# Mutating an antibody Fv against ribosomal protein eL30

The target is large ribosomal subunit protein eL30 from Euryarchaeota.

Target sequence: MDVNREIKRTVDTGKVILGTNKSINSLKTGNAKMIIYTQNCPKSIKEDILYYSKISSIPILEFGGTSLELGTVCGKPFLVSVMAVMSPGESNILSGGKVYGN

Starting Fv, numbered sequentially along each chain: VH: QVQLVQSGAEVKKPGASVKVSCKASGYNIRDESTNWVRQATGQGLEWMGGMYALYGLTGYAQKFQGRVTMTTNTAISTAYMELSSLRSEDTAVYYCVRGIYRDTGDQDENYFDPWGQGTLVTVSS VL: QSVLTQPPSASGTPGQRVTISCSGSSSNIEINDVSWYQQLPGTAPKLLIYSNNKRPSGVPDRFSGSKSGTSASLAIGGLQSEDEADYYCAADDSSGSTAVVFGGGTRLTVL

Co-folded model of the target and the binder:
């Protein structure tokens, strides 16, 4: 799977939330289909994502780059550290996720 | 005091290009995104795109993809929006605006403040 | 036509409370924060509300925002003549290629 292409396709044809607090809230409420976070995402935020992913059985994906690279992939004029997939649209992004600790 | 000051009004013919400048003061233009929003006479606001100069990030609304270029010269604290292949429906006031995006602390922030005074671009034959 | 729907006009008398609605969808207002902008006649827009209900410094506390489901609302209490302006809501849109969407605007008249 080309993760960058599938993320871009998700942004273009699906529904996403961009932003750490809103994405984690969607994870806590069980509304997200997947959480994607960057390698340079703060450790405390990664720990929260892993914890709530396990509780909610919502898959997560560590993006293989920085928040700058994810912002570029999303086509946005800002950095993106955490995002939530609410609908994959035409992408195959959901097949790339993992519920950590299973 | 943070402010954005834009270049003066322009009159263009269909098919031409226009380049509007936006000078920032009171903050480092490289550290925040600069966005462009237009407003046709008597109409609403339309986001065109933005640029985060520190990292060279751009995002353009699909409607303008291929016709718009946003750049920044950080040495003179000035952002630019160039729109090509102008047509009469491009007649509007063009605003530059600082985009605030914060993904920190307890809250995400995503809003526009401050706005430039606007630049009227008239496209007529 | 705008993705976010606002009534085209609203009116009130000094001292009254007025509410301006902004109707969106599950791809914008429901999942993304709403901001509000005031545009006085002949001037650029000015930030009035961000993060659904927060006021920047210098905005009087008679302006308040709220959000429920796919709708947002701006309330103006203690209406004053200087509040006569156009008001726009805005939110990110998480579907398709448009990144930021604005409401069509509401012209508030103070009688």
């Amino acid at each position: 799977m080309d993760v960058n292409r599938e993320i871009k396709r998700t942004v273009d044809t699906g529904k996403v939330i961009l932003g750490t607090n809103k994405s984690i809230n969607s994870l806590k409420t069980g509304n997200a289909k997947m959480i994607i976070y960057t390698q340079n995402c703060p450790k405390s935020i990664k720990e929260d994502i892993l914890y709530y992913s396990k509780i909610s059985s919502i898959p997560i994906l560590e993006f293989g780059g920085t928040s700058l690279e994810l912002g570029t992939v999303c086509g946005k004029p800002f950095l993106v550290s955490v995002m939530a997939v609410m609908s994959p649209g035409e992408s195959n992004i959901l097949s790339g996720g993992k519920v950590y600790g299973n | 005091q943070v402010q954005l000051v834009q270049s003066g009004a322009e009159v263009k013919k269909p098919g031409a290009s226009v380049k509007v400048s936006c000078k920032a003061s009171g903050y480092n233009i490289r550290d925040e995104s600069t966005n462009w929003v237009r407003q046709a006479t008597g109409q609403g606001l339309e986001w065109m795109g933005g640029m985060y100069a520190l990292y060279g990030l751009t995002g353009y609304a699909q409607k303008f993809q291929g016709r718009v270029t946003m750049t920044t010269n950080t040495a003179i604290s000035t952002a630019y929006m160039e729109l090509s292949s102008l047509r009469s429906e491009d007649t509007a006031v063009y605003y530059c605006v600082r985009g605030i995006y914060r993904d920190t602390g307890d809250q995400d922030e995503n809003y526009f403040d401050p706005w430039g005074q606007g630049t009227l671009v008239t496209v007529s034959s | 036509q705008s993705v976010l729907t606002q009534p085209p006009s609203a009116s009130g008398t000094p001292g009254q409370r007025v509410t301006i609605s902004c109707s969106g969808s599950s791809s914008n207002i429901e999942i993304n924060d709403v901001s509000w902008y005031q545009q006085l006649p002949g001037t650029a827009p000015k930030l009035l509300i961000y993060s659904n209900n927060k006021r920047p410094s210098g905005v009087p506390d008679r302006f308040s925002g709220s959000k429920s489901g796919t709708s947002a609302s701006l309330a103006i209490g203690g209406l004053q003549s200087e509040d006569e302006a156009d008001y726009y809501c805005a939110a990110d849109d998480s579907s398709g290629s448009t990144a930021v969407v604005f409401g069509g605007g509401t012209r508030l008249t103070v009688l």

All structures and outcomes here are computed predictions, untested by experiment.

## Heavy-chain CDR-H2 and the surrounding loops

Design 1 combines heavy-chain G59Y with light-chain S94P, and predicted binding is weaker than for the starting Fv, which remains the reference. Heavy-chain Gly59 grazes target Gly75 and Pro77, while light-chain Ser94 lies against target Lys15 and Val16, hydrogen-bonding to the Val16 backbone. Tyrosine adds bulk and proline removes a hydroxyl, but the variant cannot be placed reliably, so the cause is unclear.

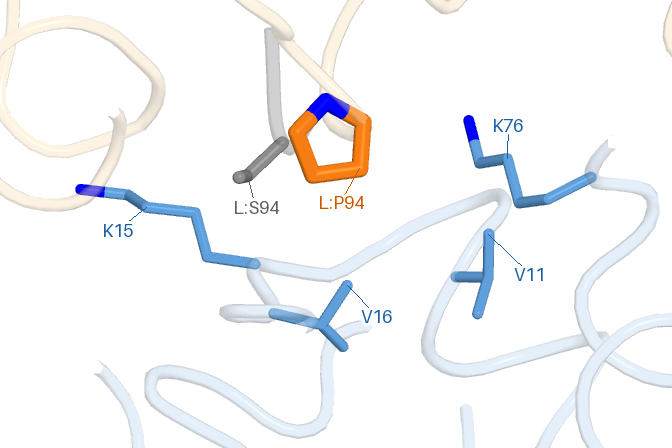
Light-chain S94P overlaid on the reference pose near target Val11, Lys15, Val16 and Lys76, with the old side chain gray, the new one orange and target residues blue. In every panel, a dashed line is a polar contact in that particular model; the text follows the consensus of the predictions, so the two can differ.

Design 2, heavy-chain Q107E, leaves predicted binding about the same and is not kept. Glutamine and glutamate both only brush target Asn21, so the added charge seems to have little to act on.

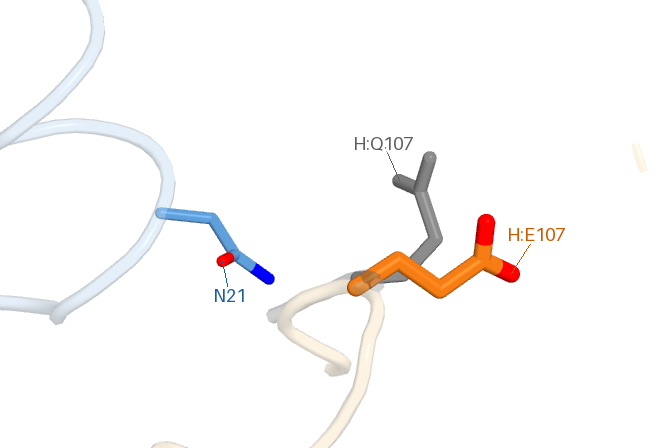
Heavy-chain Q107E beside target Asn21.

Design 3 carries heavy-chain Y55R and L57F and is inferior by the score. In the reference, heavy-chain Tyr55 rests on target Leu68 and Leu79, and heavy-chain Leu57 on target Leu68, Thr72, Pro77 and Phe78. This largely nonpolar patch may disfavor arginine's charge or phenylalanine's rigid ring, but the new pose is too uncertain to tell. Both are dropped.

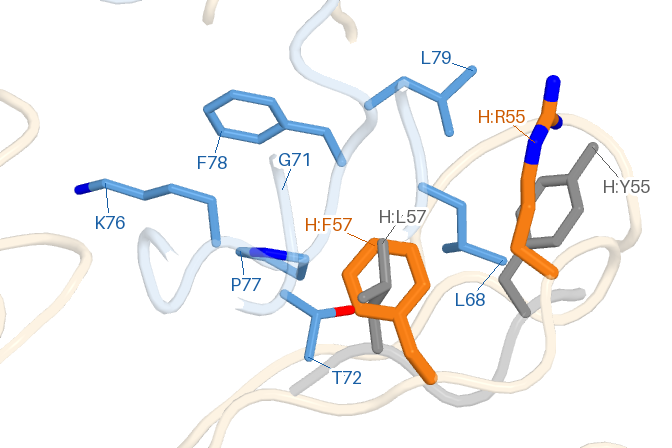
Heavy-chain Y55R and L57F with target Leu68, Thr72 and Pro77 to Leu79.

With heavy-chain Y52I and light-chain S27M, design 4 is level with the reference, which stays. Heavy-chain Ile52 gives up tyrosine's contact with target Leu79, and heavy-chain Leu57 picks it up. Light-chain Met27 meets target Lys15 as serine did. Light-chain Ser26 loses its hydrogen bond to that lysine, and the salt bridge with target Lys22 passes from light-chain Asp33 to Asp92.

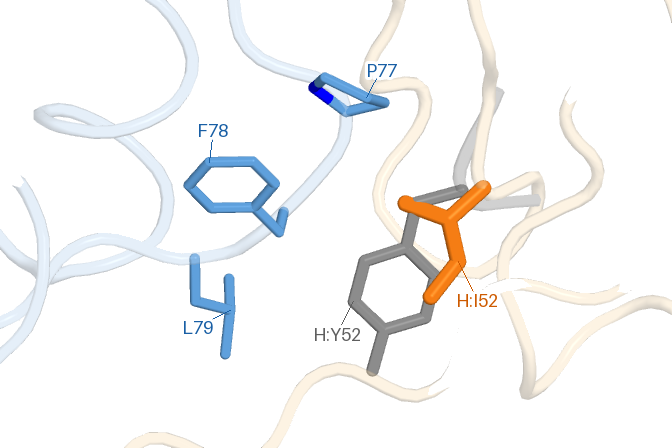
Heavy-chain Y52I near target Pro77, Phe78 and Leu79.

Design 5 pairs heavy-chain Y52H with Q107E; predicted binding is stronger, and it becomes the reference. Heavy-chain His52 only skims target Pro77, while heavy-chain Leu57 gains target Gly71 and Leu79. Heavy-chain Glu107 has no lasting contact, and neighboring Asp108 loses hydrogen bonds to the target backbone. Q107E alone was neutral, which points to histidine or the pairing, though the contacts do not clearly explain the gain.

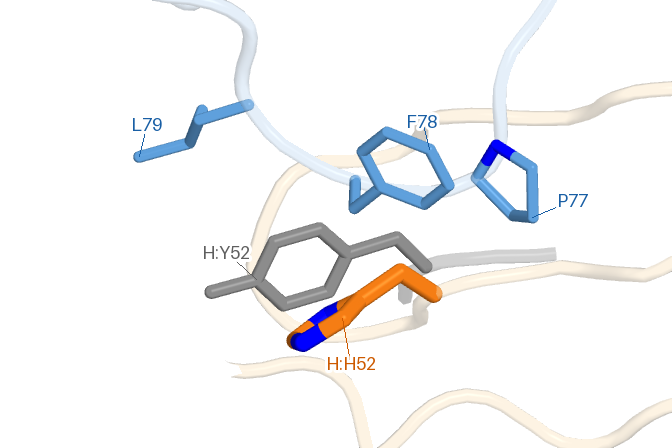
Heavy-chain Y52H near target Pro77, Phe78 and Leu79.

Heavy-chain L57M and light-chain T98R give design 6 weaker predicted binding and are discarded. Methionine keeps most of leucine's contacts but loses target Thr72. Arginine trades threonine's packing against target Lys76 for Val11 and Cys74 and forms a salt bridge with target Asp12, but it also nears the positive target Lys8. Light-chain Gly96 loses its backbone hydrogen bond to target Gly14. Repulsion or poorer packing may outweigh the new bridge.

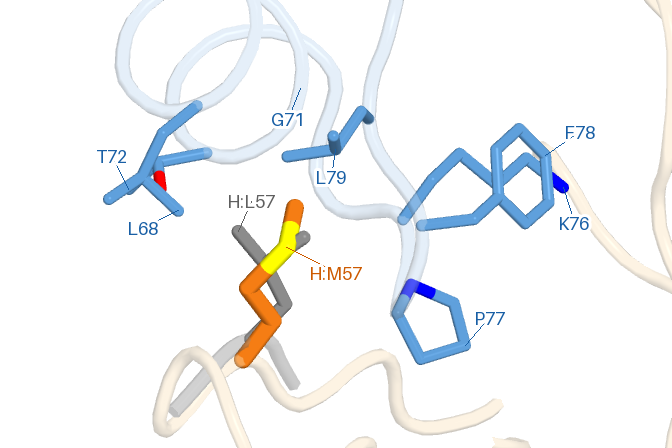
Heavy-chain L57M among target Leu68, Gly71, Thr72 and Lys76 to Leu79.

## Heavy-chain CDR-H3 and the light-chain loops

Design 7, heavy-chain Y101W with T104L, is superior by the score and becomes the reference. Tyrosine lay against target Phe78 alone; the larger tryptophan also covers target Leu18 and Gly19 and hydrogen-bonds to the Leu79 backbone. Leucine reaches target Pro42, where threonine only grazed target Thr20 and Asn21. Both plausibly bury more nonpolar surface, and their contributions cannot be separated.

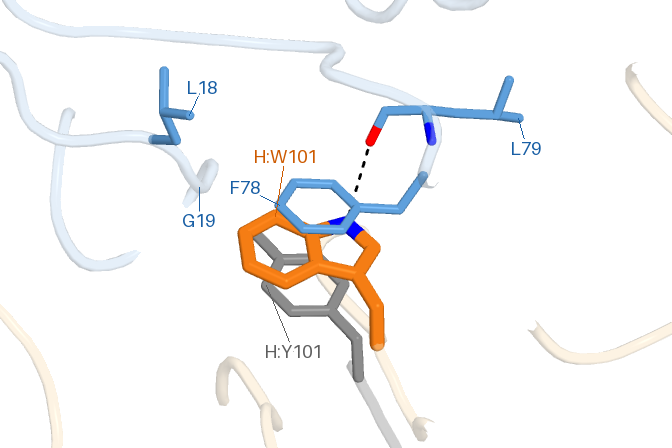
Heavy-chain Y101W with target Leu18, Gly19, Phe78 and Leu79.

Design 8 introduces heavy-chain D103S and light-chain I31L. Predicted binding is far weaker, and neither is kept. Heavy-chain Asp103 sat against target Gly19 and Thr20 and hydrogen-bonded to Thr20, whereas serine holds no stable contact. Heavy-chain Trp101 also loses target Gly19, and heavy-chain Leu104 loses target Pro42. Light-chain Leu31 keeps target Ile17 and exchanges Lys15 for Met86. A loosened CDR-H3 is a plausible cause.

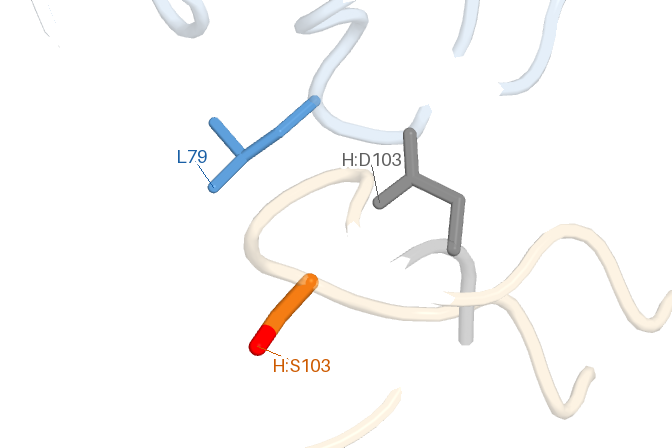
Heavy-chain D103S near target Leu79, with the reference overlaid on the new pose.

Design 9, heavy-chain D108G with light-chain S97N, is far inferior by the score and is set aside. Heavy-chain Asp108 hydrogen-bonds to target Asn21 and to the backbone of Asn21 and Lys22, near the start of a helix, where a carboxylate is generally well suited. Glycine loses these bonds. Light-chain residue 97 stays marginal to target Asp12 either way, so the missing aspartate is the likelier cause.

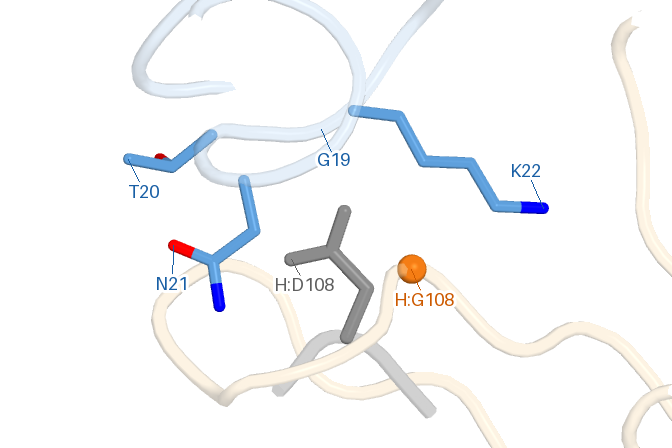
Heavy-chain D108G beside target Gly19 to Lys22.

In design 10, heavy-chain Y55V and D108V make predicted binding far weaker, so the reference stands. Valine has neither tyrosine's reach toward target Leu68 and Leu79 nor aspartate's ability to hydrogen-bond to the target helix. Either loss could matter, and no dependable pose is available to distinguish them.

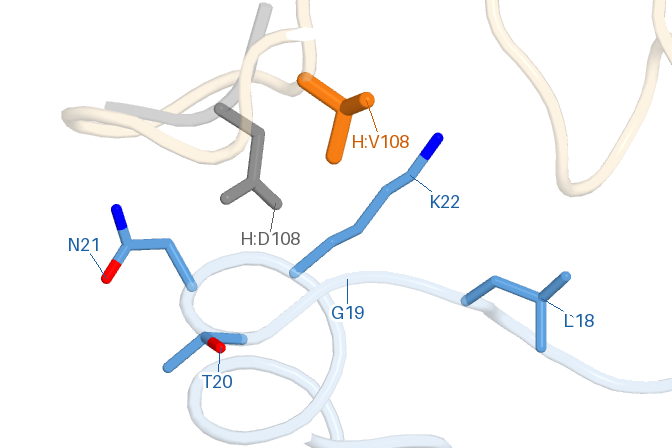
Heavy-chain D108V beside target Leu18 to Lys22.

Design 11 combines heavy-chain D103Y with light-chain S94P, scores about even and is not adopted. Tyrosine lies against target Leu18, Gly19 and Phe78 while its backbone still bonds to target Thr20. Proline loses serine's hydrogen bond to target Val16 but adds contacts with target Leu18 and Lys76. Its tolerance here casts suspicion on G59Y in design 1, although the backgrounds differ.

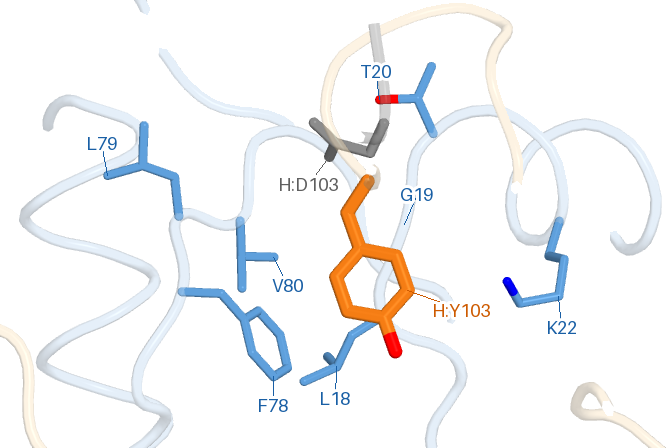
Heavy-chain D103Y with target Leu18, Gly19, Thr20 and Phe78.

Heavy-chain D103T and light-chain I31M leave predicted binding essentially unchanged in design 12, and the reference stays. Threonine keeps backbone bonding to target Thr20, touches target Phe78 and hydrogen-bonds to the Leu79 backbone. Methionine meets target Ile17 and Met86, as leucine did in design 8. This suggests that heavy-chain position 103 needs a hold on target Thr20 more than a negative charge.

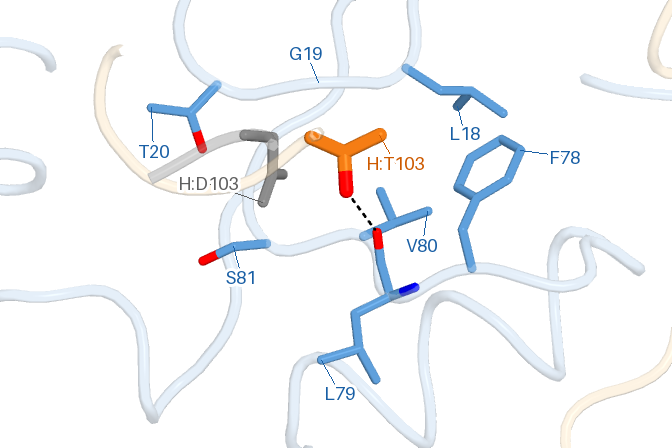
Heavy-chain D103T between target Leu18 to Thr20 and Phe78 to Ser81.

Design 13 makes the single mutation heavy-chain G99L, and stronger predicted binding makes it the reference. Glycine had no lasting target contact, whereas leucine joins heavy-chain Trp101 against target Phe78. Heavy-chain Ser33 also gains a hydrogen bond to the target Pro77 backbone. Better burial of the aromatic ring probably helps outweigh the loss of heavy-chain Asp103's side-chain bond to target Thr20.

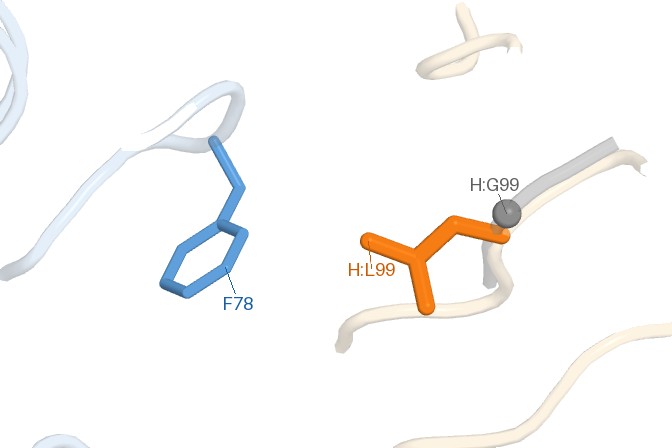
Heavy-chain G99L beside target Phe78.

Design 14, heavy-chain D106E, is comparable by the score and is not retained. Both acids sit at the fringe of target Asn21, and the extra length finds no new partner.

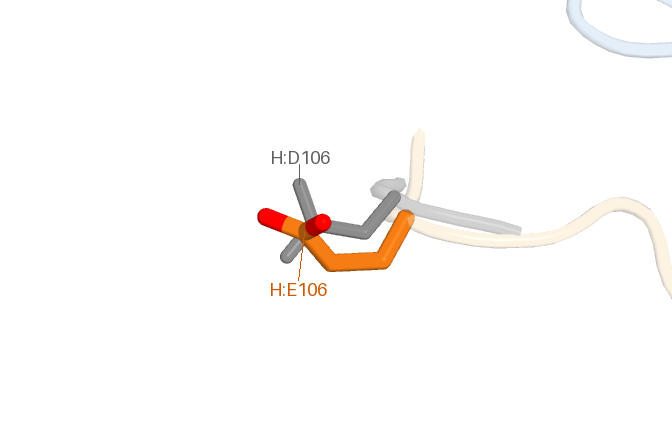
Heavy-chain D106E, with no target residue near enough to draw.

## The CDR1 loops and heavy-chain CDR-H2

Design 15 joins heavy-chain T58E to light-chain I31W. It is superior by the score, and both mutations enter the reference. Heavy-chain residue 58 remains peripheral to target Gly75 through Pro77. Tryptophan spans target Lys15, Ile17 and Met86, where isoleucine, leucine and methionine each covered only part of that strand surface. The broad ring is the likelier contributor, though it is not tested alone.

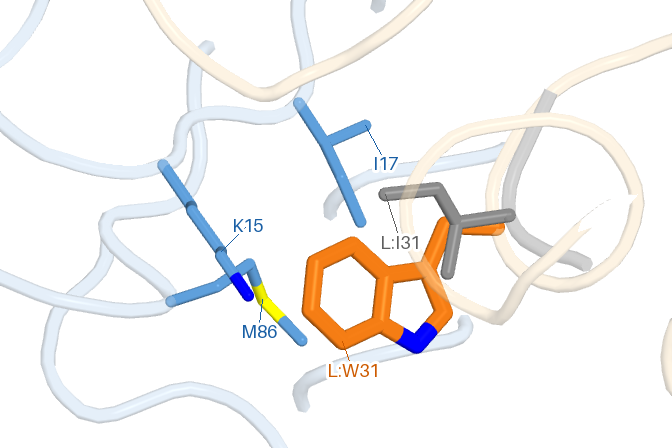
Light-chain I31W with target Lys15, Ile17 and Met86.

Heavy-chain N35V, design 16, makes no appreciable difference to predicted binding and is left out. A faint contact with target Pro77 disappears, as does the salt bridge from light-chain Asp33 to target Lys22, suggesting that neither is decisive.

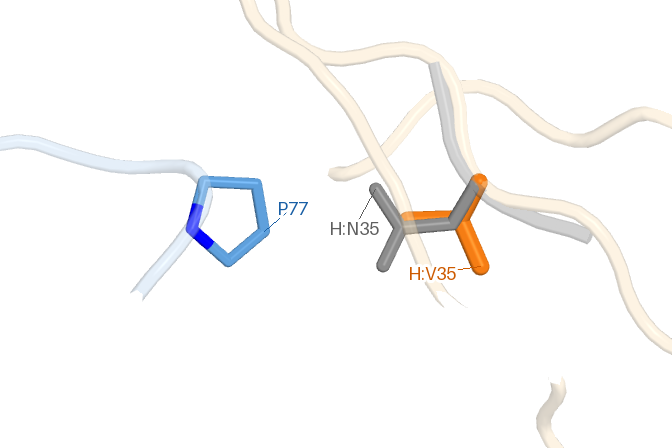
Heavy-chain N35V near target Pro77.

Design 17 carries heavy-chain G59P; predicted binding is far weaker, and the reference holds. Proline presses against target Gly75, Lys76 and Pro77, which glycine only brushed. However, heavy-chain Leu57 loses target Gly71 and Leu79, and light-chain Gly96 loses its bond to target Gly14. Together with design 1, this suggests that the position needs glycine's small size or flexibility.

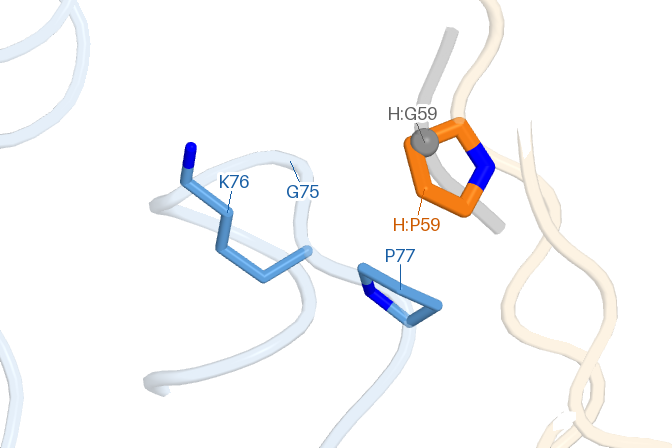
Heavy-chain G59P beside target Gly75, Lys76 and Pro77.

## The whole interface

Design 15 is the best overall, with far stronger predicted binding than the start and a confidently modelled interface. It carries heavy-chain Y52H, T58E, G99L, Y101W, T104L and Q107E, plus light-chain I31W.

Final sequence: VH: QVQLVQSGAEVKKPGASVKVSCKASGYNIRDESTNWVRQATGQGLEWMGGMHALYGLEGYAQKFQGRVTMTTNTAISTAYMELSSLRSEDTAVYYCVRLIWRDLGDEDENYFDPWGQGTLVTVSS VL: QSVLTQPPSASGTPGQRVTISCSGSSSNIEWNDVSWYQQLPGTAPKLLIYSNNKRPSGVPDRFSGSKSGTSASLAIGGLQSEDEADYYCAADDSSGSTAVVFGGGTRLTVL

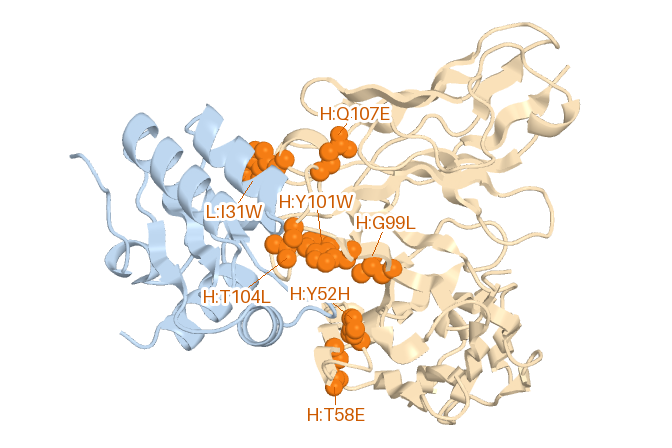
The final complex, with the target pale blue, the binder pale orange and side chains that differ from the start as orange spheres.

The predictions favor nonpolar coverage around target Phe78 and Leu79: aromatics at heavy-chain 55 and 101 and leucines at heavy-chain 57 and 99. Heavy-chain Leu104 extends this coverage to target Pro42, and a broad aromatic at light-chain 31 suits target Lys15, Ile17 and Met86. At the target helix from Thr20 to Lys22, they favor hydrogen bonds from aspartate at heavy-chain 108 and from the backbone of heavy-chain 103, where aspartate, threonine and tyrosine all appear acceptable.

They argue against replacing heavy-chain Gly59 and, less directly because the mutations came in pairs, against changing heavy-chain Tyr55, Leu57 or Asp108, putting serine at heavy-chain 103, or bringing positive charge near target Lys8.